The target is an archaeal HTH hxlR-type domain-containing protein.

Target sequence: MVPHSHGNGVCNCPIETSMVHIGRKWSINILRDLFSGRKRFKDFLDANPKLSTKMLSARLKELERDRFIEKKVVSTTPLIAEYGLTQKGRALDRILYELSVFSINHCCDEVGRLTPAQKEKALSEVREMLGL

Starting nanobody, numbered sequentially along the chain: QVQLQESGGGLVQPGGSLRLSCAASGSIIFMSNVGWYRQAPGKQREPVAISISDGSTEYAEPVKGRFTISRDNAQNKVYLQMNSLKPEDTAVYYCWLLSQFRPKRSWGQGTQVTVSS

All structures, and every judgment of whether a swap strengthens, weakens or preserves binding, are computed rather than measured.

The first variant brings S27->H, I28->H and I52->Y into the starting design, which is the reference until another improves on it. Predicted engagement of the target wanes sharply. In CDR1, H27 still hydrogen-bonds to target E125, while H28 gives up a backbone bond to that residue and bonds to the backbone of target Q118. In CDR2, Y52 rests on target P49 as isoleucine does. These modest contact changes do not explain so large a loss.

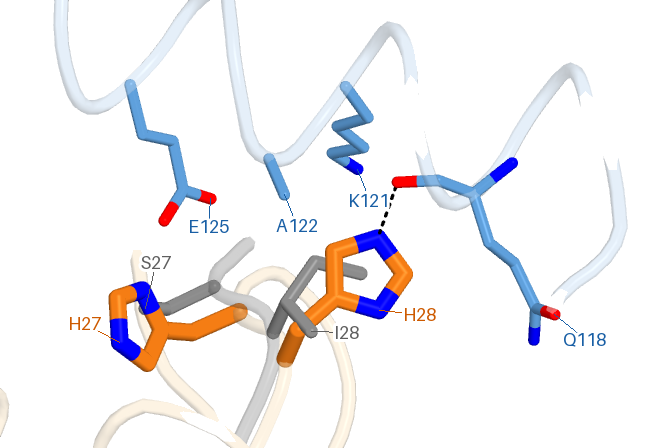
I28->H and S27->H, with old side chains in gray, new ones in orange and target Q118, K121, A122 and E125 in blue. In every panel, a dashed line is a polar contact in that particular model; some don't hold up in repeat predictions, and the text doesn't count them.

For N33->D, P103->D and R105->Y, the computed binding call is a large loss. In the reference, binder N33 bonds to the backbone of target A47, binder P103 lies against target S36 and G37, and binder R105 pairs with target D46. The variant cannot be placed reliably, so its contacts are unknown, although a more negative surface may be unwelcome near that target aspartate.

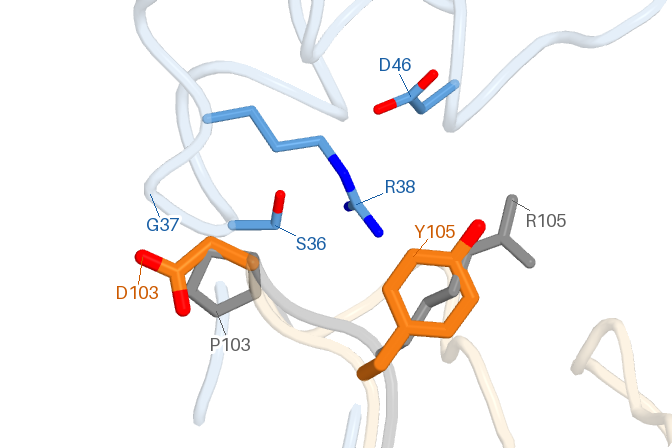
P103->D and R105->Y with target S36, G37, R38 and D46.

Following I28->L, S99->N and F101->H, the nanobody is predicted to bind about as strongly as before. Binder positions 27 and 28 lose their hydrogen bonds to target E125, but N99 in CDR3 supplies a new one, and nearby H101 stays against target V126 and M129. Gains and losses may cancel, and the reference is retained.

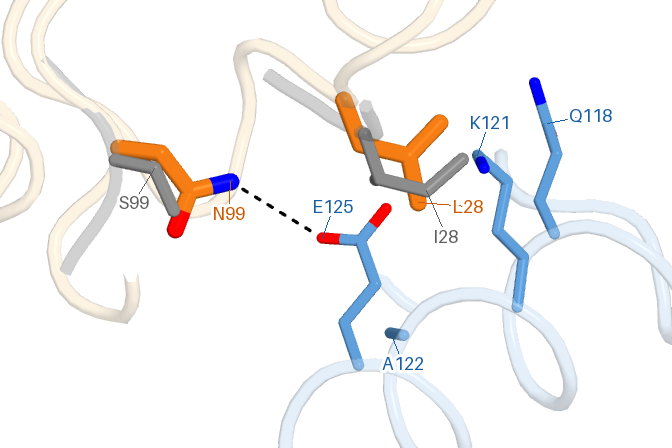
I28->L and S99->N with target Q118, K121, A122 and E125.

The pair L98->E and S99->T is annotated as affinity-reducing in the prediction. Binder T99 preserves the backbone bond to target R38, and binder E98 gains a salt bridge to the same arginine. However, the glutamate leaves target A47 and sits against the acidic target D46, which loses its bridge to binder R105. The new ion pair probably fails to repay that disturbance.

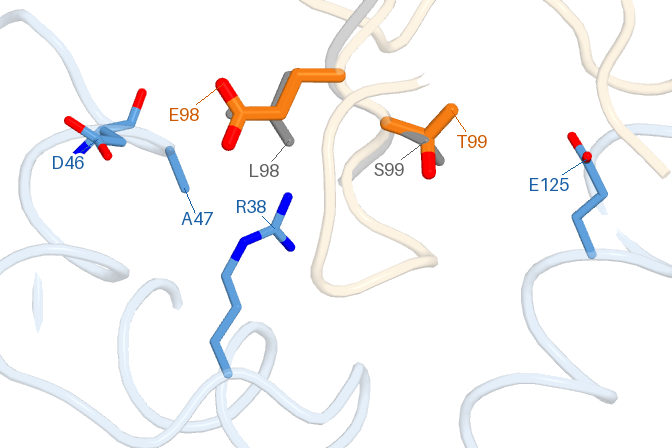
L98->E and S99->T with target R38, D46, A47 and E125.

Applied to the reference, S27->D, S56->N and L98->R are expected to disfavor binding strongly. No trustworthy model of the complex emerges. Binder S27 normally bonds to target E125, so an aspartate there may be repelled, and arginine puts a long, charged chain where binder L98 fits against target D46 and A47. Both explanations remain conjecture.

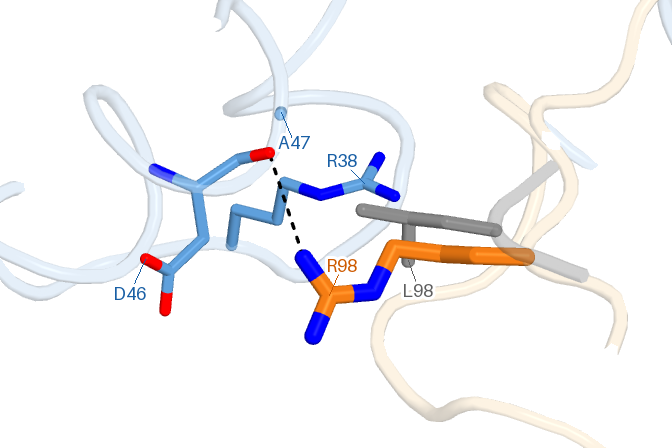
L98->R with target R38, D46 and A47.

Judged against the reference, the variant with G26->Q, F101->N and P103->Y has a looser predicted hold. Binder F101 spans target E125, V126 and M129, whereas the small, polar asparagine reaches only the methionine. Binder Y103 lies on target R38 and D43, away from the proline's site, and binder Q26 merely grazes target K121. Poorer coverage of the helix's nonpolar patch plausibly contributes, as may the loss of both CDR1 hydrogen bonds to target E125.

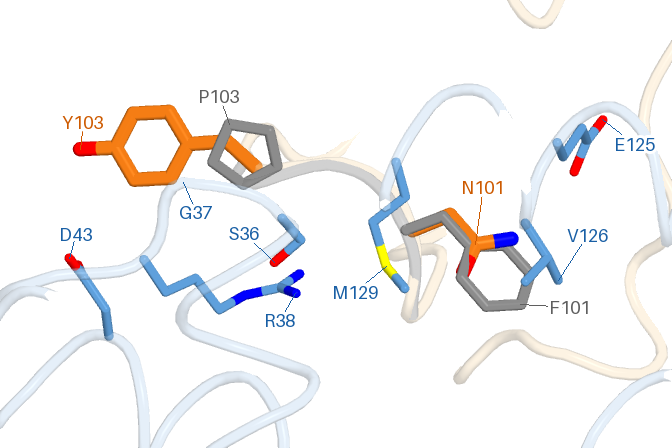
F101->N and P103->Y with target S36, G37, R38, D43, E125, V126 and M129.

With I50->W and L98->K, modelled engagement falls steeply. Binder I50 only brushes target P49, and the larger tryptophan finds no lasting contact. The lysine largely abandons the leucine's packing, while the bonds from binder N33 to target A47 and from binder S56 to target K50 disappear. Charge again seems poorly suited to binder position 98, though the tryptophan may share responsibility.

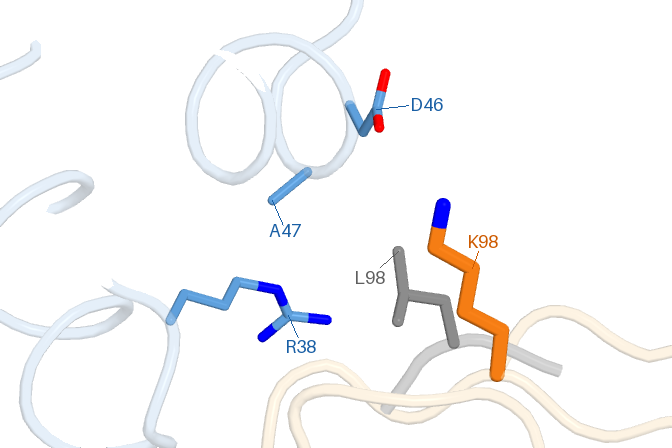
L98->K with target R38, D46 and A47.

The computed call for I28->F, M31->S and N33->H, all in CDR1, is essentially no change. The shorter binder S31 lets go of target A122, but binder F28 and F30 now cover it. Binder H33 keeps the backbone bond with target A47 and adds packing there and on target P49, perhaps offsetting the lost bridge between binder R105 and target D46. The starting design remains the reference.

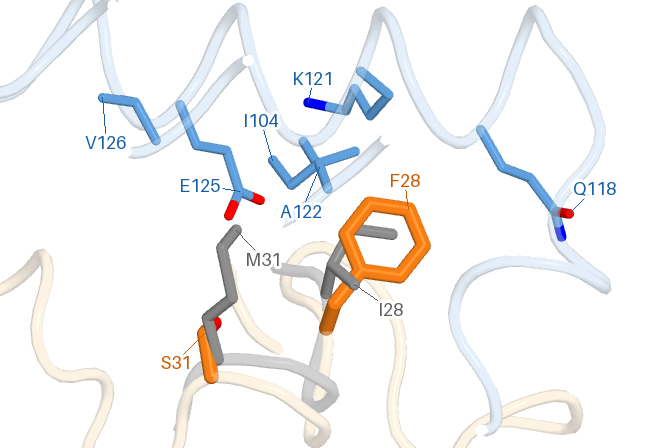
I28->F and M31->S with target I104, Q118, K121, A122, E125 and V126.

Following I28->Q, S56->D and F101->M, the nanobody is predicted to bind more strongly. In CDR2, D56 turns a hydrogen bond with target K50 into a salt bridge, joining binder D54 at that lysine. Binder M101 covers target E125, V126 and M129 as phenylalanine does, and binder Q28 retains the backbone bond to target E125. Binder F30 exchanges target C108 for I104 and A122. Better charge pairing and a flexible nonpolar chain on the helix are plausible causes, although neither is isolated. All three swaps pass into the new reference.

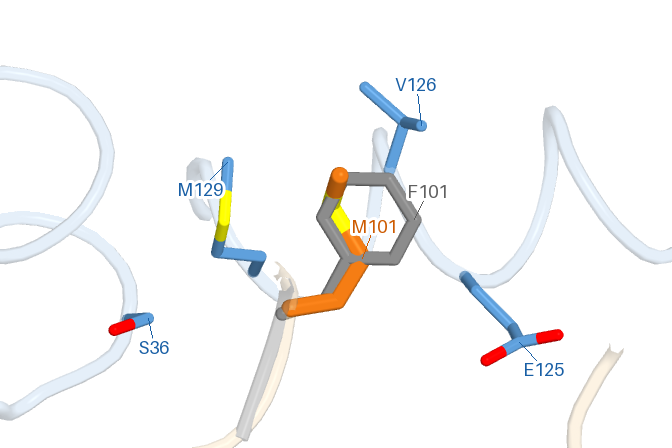
F101->M with target S36, E125, V126 and M129.

The predicted annotation for S99->R with M101->Y is strongly affinity-reducing. Binder R99 offers only the backbone bond to target R38 that serine already makes. Binder Y101 keeps target V126 and M129 but trades E125 for R32, and binder Q28 loses its contacts with target A122 and E125. Added bulk in CDR3 may be nudging CDR1 off the helix they share.

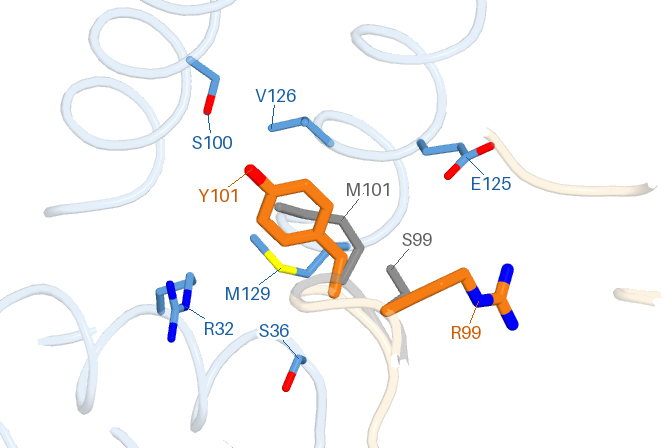
M101->Y and S99->R with target R32, S36, S100, E125, V126 and M129.

Introduced into the reference, S99->D and M101->W heavily disfavor modelled binding. The tryptophan reaches widely, over target R32, V126, M129 and L130, but the aspartate sets a negative charge beside target E125, which loses its bonds to binder S27 and Q28. Repulsion, crowding or both could outweigh the extra packing.

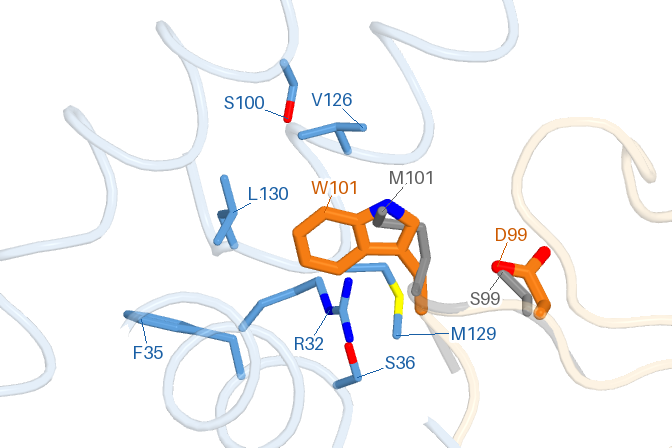
M101->W and S99->D with target R32, F35, S36, V126, M129 and L130.

Compared with the reference, the variant carrying D54->N and L98->V has a predicted hold that is neither appreciably firmer nor looser. Binder N54 releases target K50, and the shorter binder V98 only skims target D46. With binder D56 still present, one carboxylate may suffice for the lysine, and a smaller nonpolar residue appears tolerable in place of the leucine. Neither swap is kept.

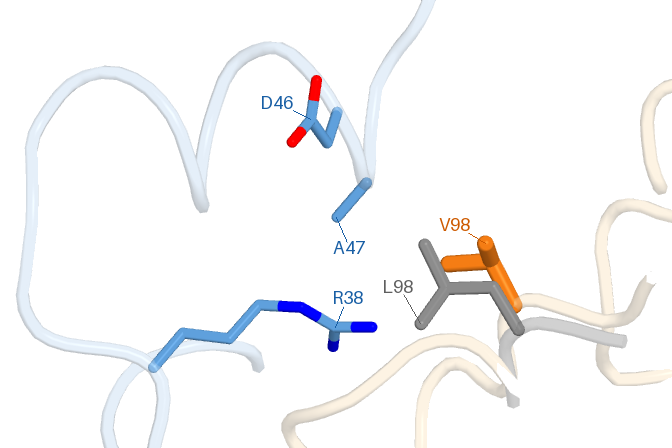
L98->V with target R38, D46 and A47.

With D54->Y, D56->F and P103->Y, predicted engagement wanes. Both salt bridges to target K50 vanish, leaving binder F56 leaning on the lysine and binder Y54 without a stable partner. Binder Y103 gains a hydrogen bond to target D43, but binder Q100 loses its backbone bond to target R38. Together with the preceding variant, this suggests that the lysine is best served by at least one acid.

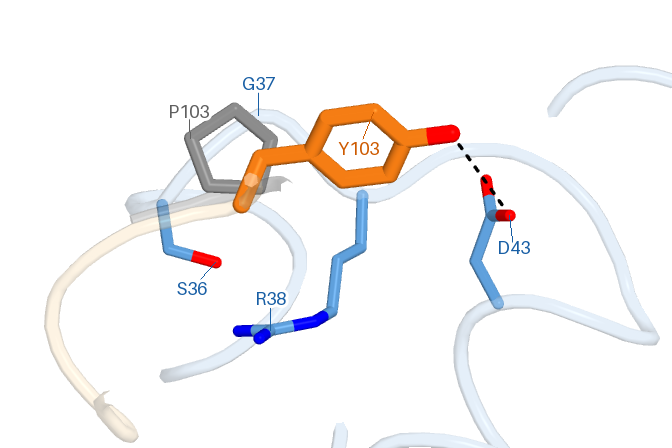
P103->Y with target S36, G37, R38 and D43.

For F30->W, Q100->D and P103->Y, the computed call is a large loss. Binder D100 forms a salt bridge with target R32 but forfeits the backbone bond to target R38, toward which binder Y103 shifts. Binder W30 gains target C108 while leaving V111 and A122, and CDR1 loses both hydrogen bonds to target E125. The larger ring may unseat that loop, at a cost the new ion pair does not cover.

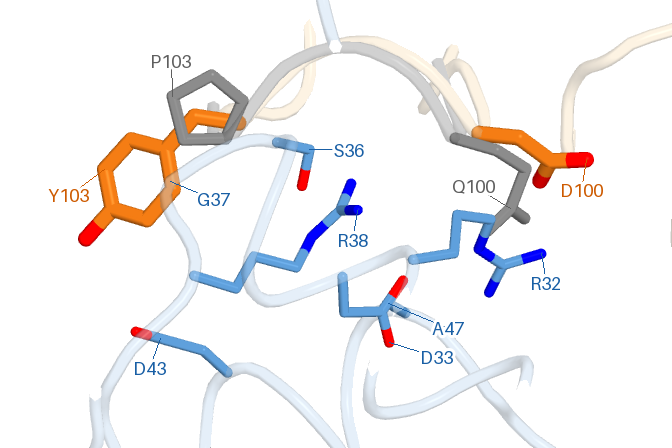
Q100->D and P103->Y with target R32, D33, S36, G37, R38, D43 and A47.

After Q28->F, M31->V and D56->S, the nanobody is expected to bind far more weakly. Binder positions 28 and 31 both disengage from the helix bearing target K121, A122 and E125, the serine scarcely reaches target K50, and the whole binder moves. Phenylalanine at binder position 28 is tolerated in an earlier variant that also has S56, so the damage probably depends on the combination and its setting, including the surrendered salt bridge.

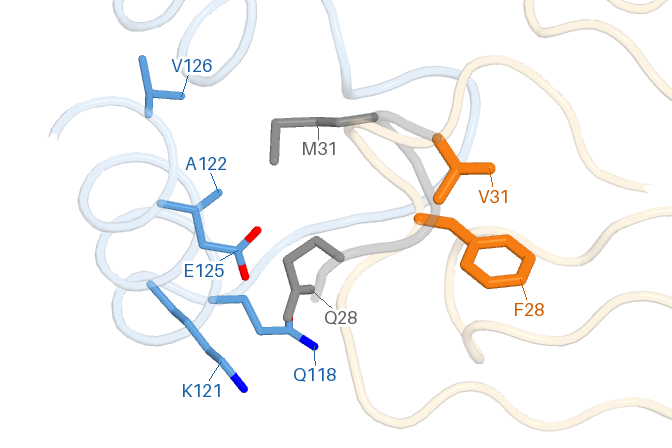
Q28->F and M31->V with target Q118, K121, A122, E125 and V126.

The prediction annotates Q100->L with M101->L as affinity-enhancing. Binder L100 keeps the glutamine's packing on target R32 and its backbone bond to target R38, and also reaches target A47. Binder L101 continues to cover target E125, V126 and M129, while binder P103 adds contact with target R38. The gain comes despite the loss of both CDR1 hydrogen bonds to target E125, suggesting that well-fitted aliphatic packing can outweigh them. This variant becomes the reference.

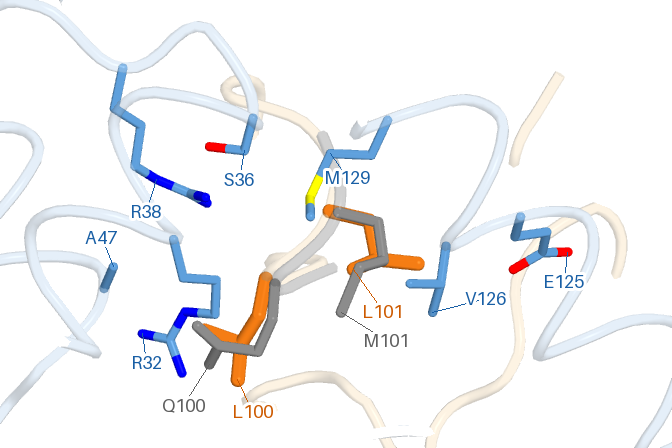
Q100->L and M101->L with target R32, S36, R38, A47, E125, V126 and M129.

Applied to this reference, L98->I and S99->K disfavor predicted binding. Binder I98 still lies against target D46, and binder K99 adds a salt bridge with target E125 to its existing backbone bond. Binder P103 loses its packing on target R38, but CDR1 gains packing along the helix, so the contacts do not readily explain the decline. The swaps are discarded.

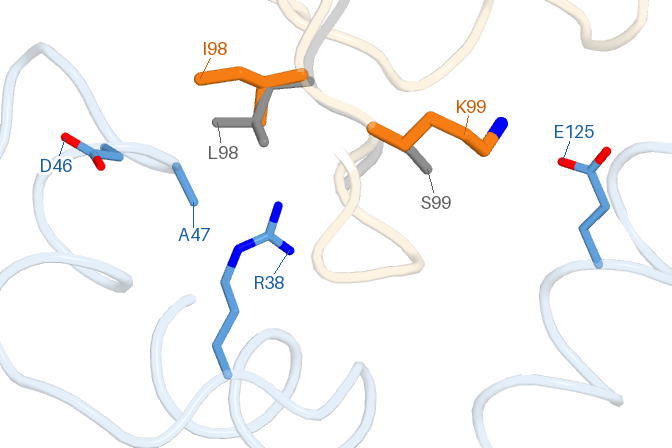
L98->I and S99->K with target R38, D46, A47 and E125.

The best design overall differs from the start by I28->Q, S56->D, Q100->L and F101->L. Its interface is modelled with confidence, and its predicted binding is far better than that of the starting nanobody.

Final sequence: QVQLQESGGGLVQPGGSLRLSCAASGSQIFMSNVGWYRQAPGKQREPVAISISDGDTEYAEPVKGRFTISRDNAQNKVYLQMNSLKPEDTAVYYCWLLSLLRPKRSWGQGTQVTVSS

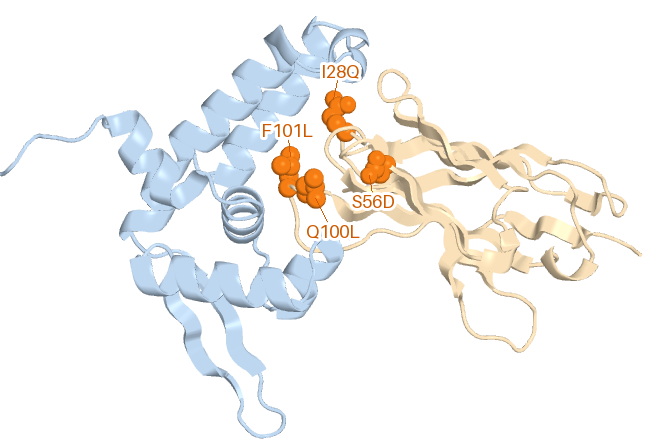
The final complex, with the target in pale blue, the binder in pale orange and the side chains that differ from the start as orange spheres.

Because the swaps always come in groups, the preferences of single positions are inferences. In CDR3, the predictions favor medium-sized aliphatic side chains: binder L100 against target R32 and A47, and binder L101 across target E125, V126 and M129. The backbone of binder S99, L100 and R102 holds target R38, with binder P103 packed alongside and an uncharged binder L98 against target D46. In CDR2, they favor acidic partners for target K50, particularly binder D56, with binder I52 on target P49. In CDR1, they favor binder F30 among target V111, L114 and A122, supported by binder M31, while binder Q28 and N33 bond to the backbone of target Q118 and A47, respectively.

On the binder, the predictions caution against charge at 98 or 99, tyrosine, tryptophan or asparagine at 101, tryptophan at 30, replacement of P103 by tyrosine or aspartate, and removal of both CDR2 acids. New salt bridges to target R32, R38 and E125 all occur in variants with weaker predicted binding, so the favored design pairs charges at target K50 and relies mainly on close nonpolar packing and backbone hydrogen bonds elsewhere.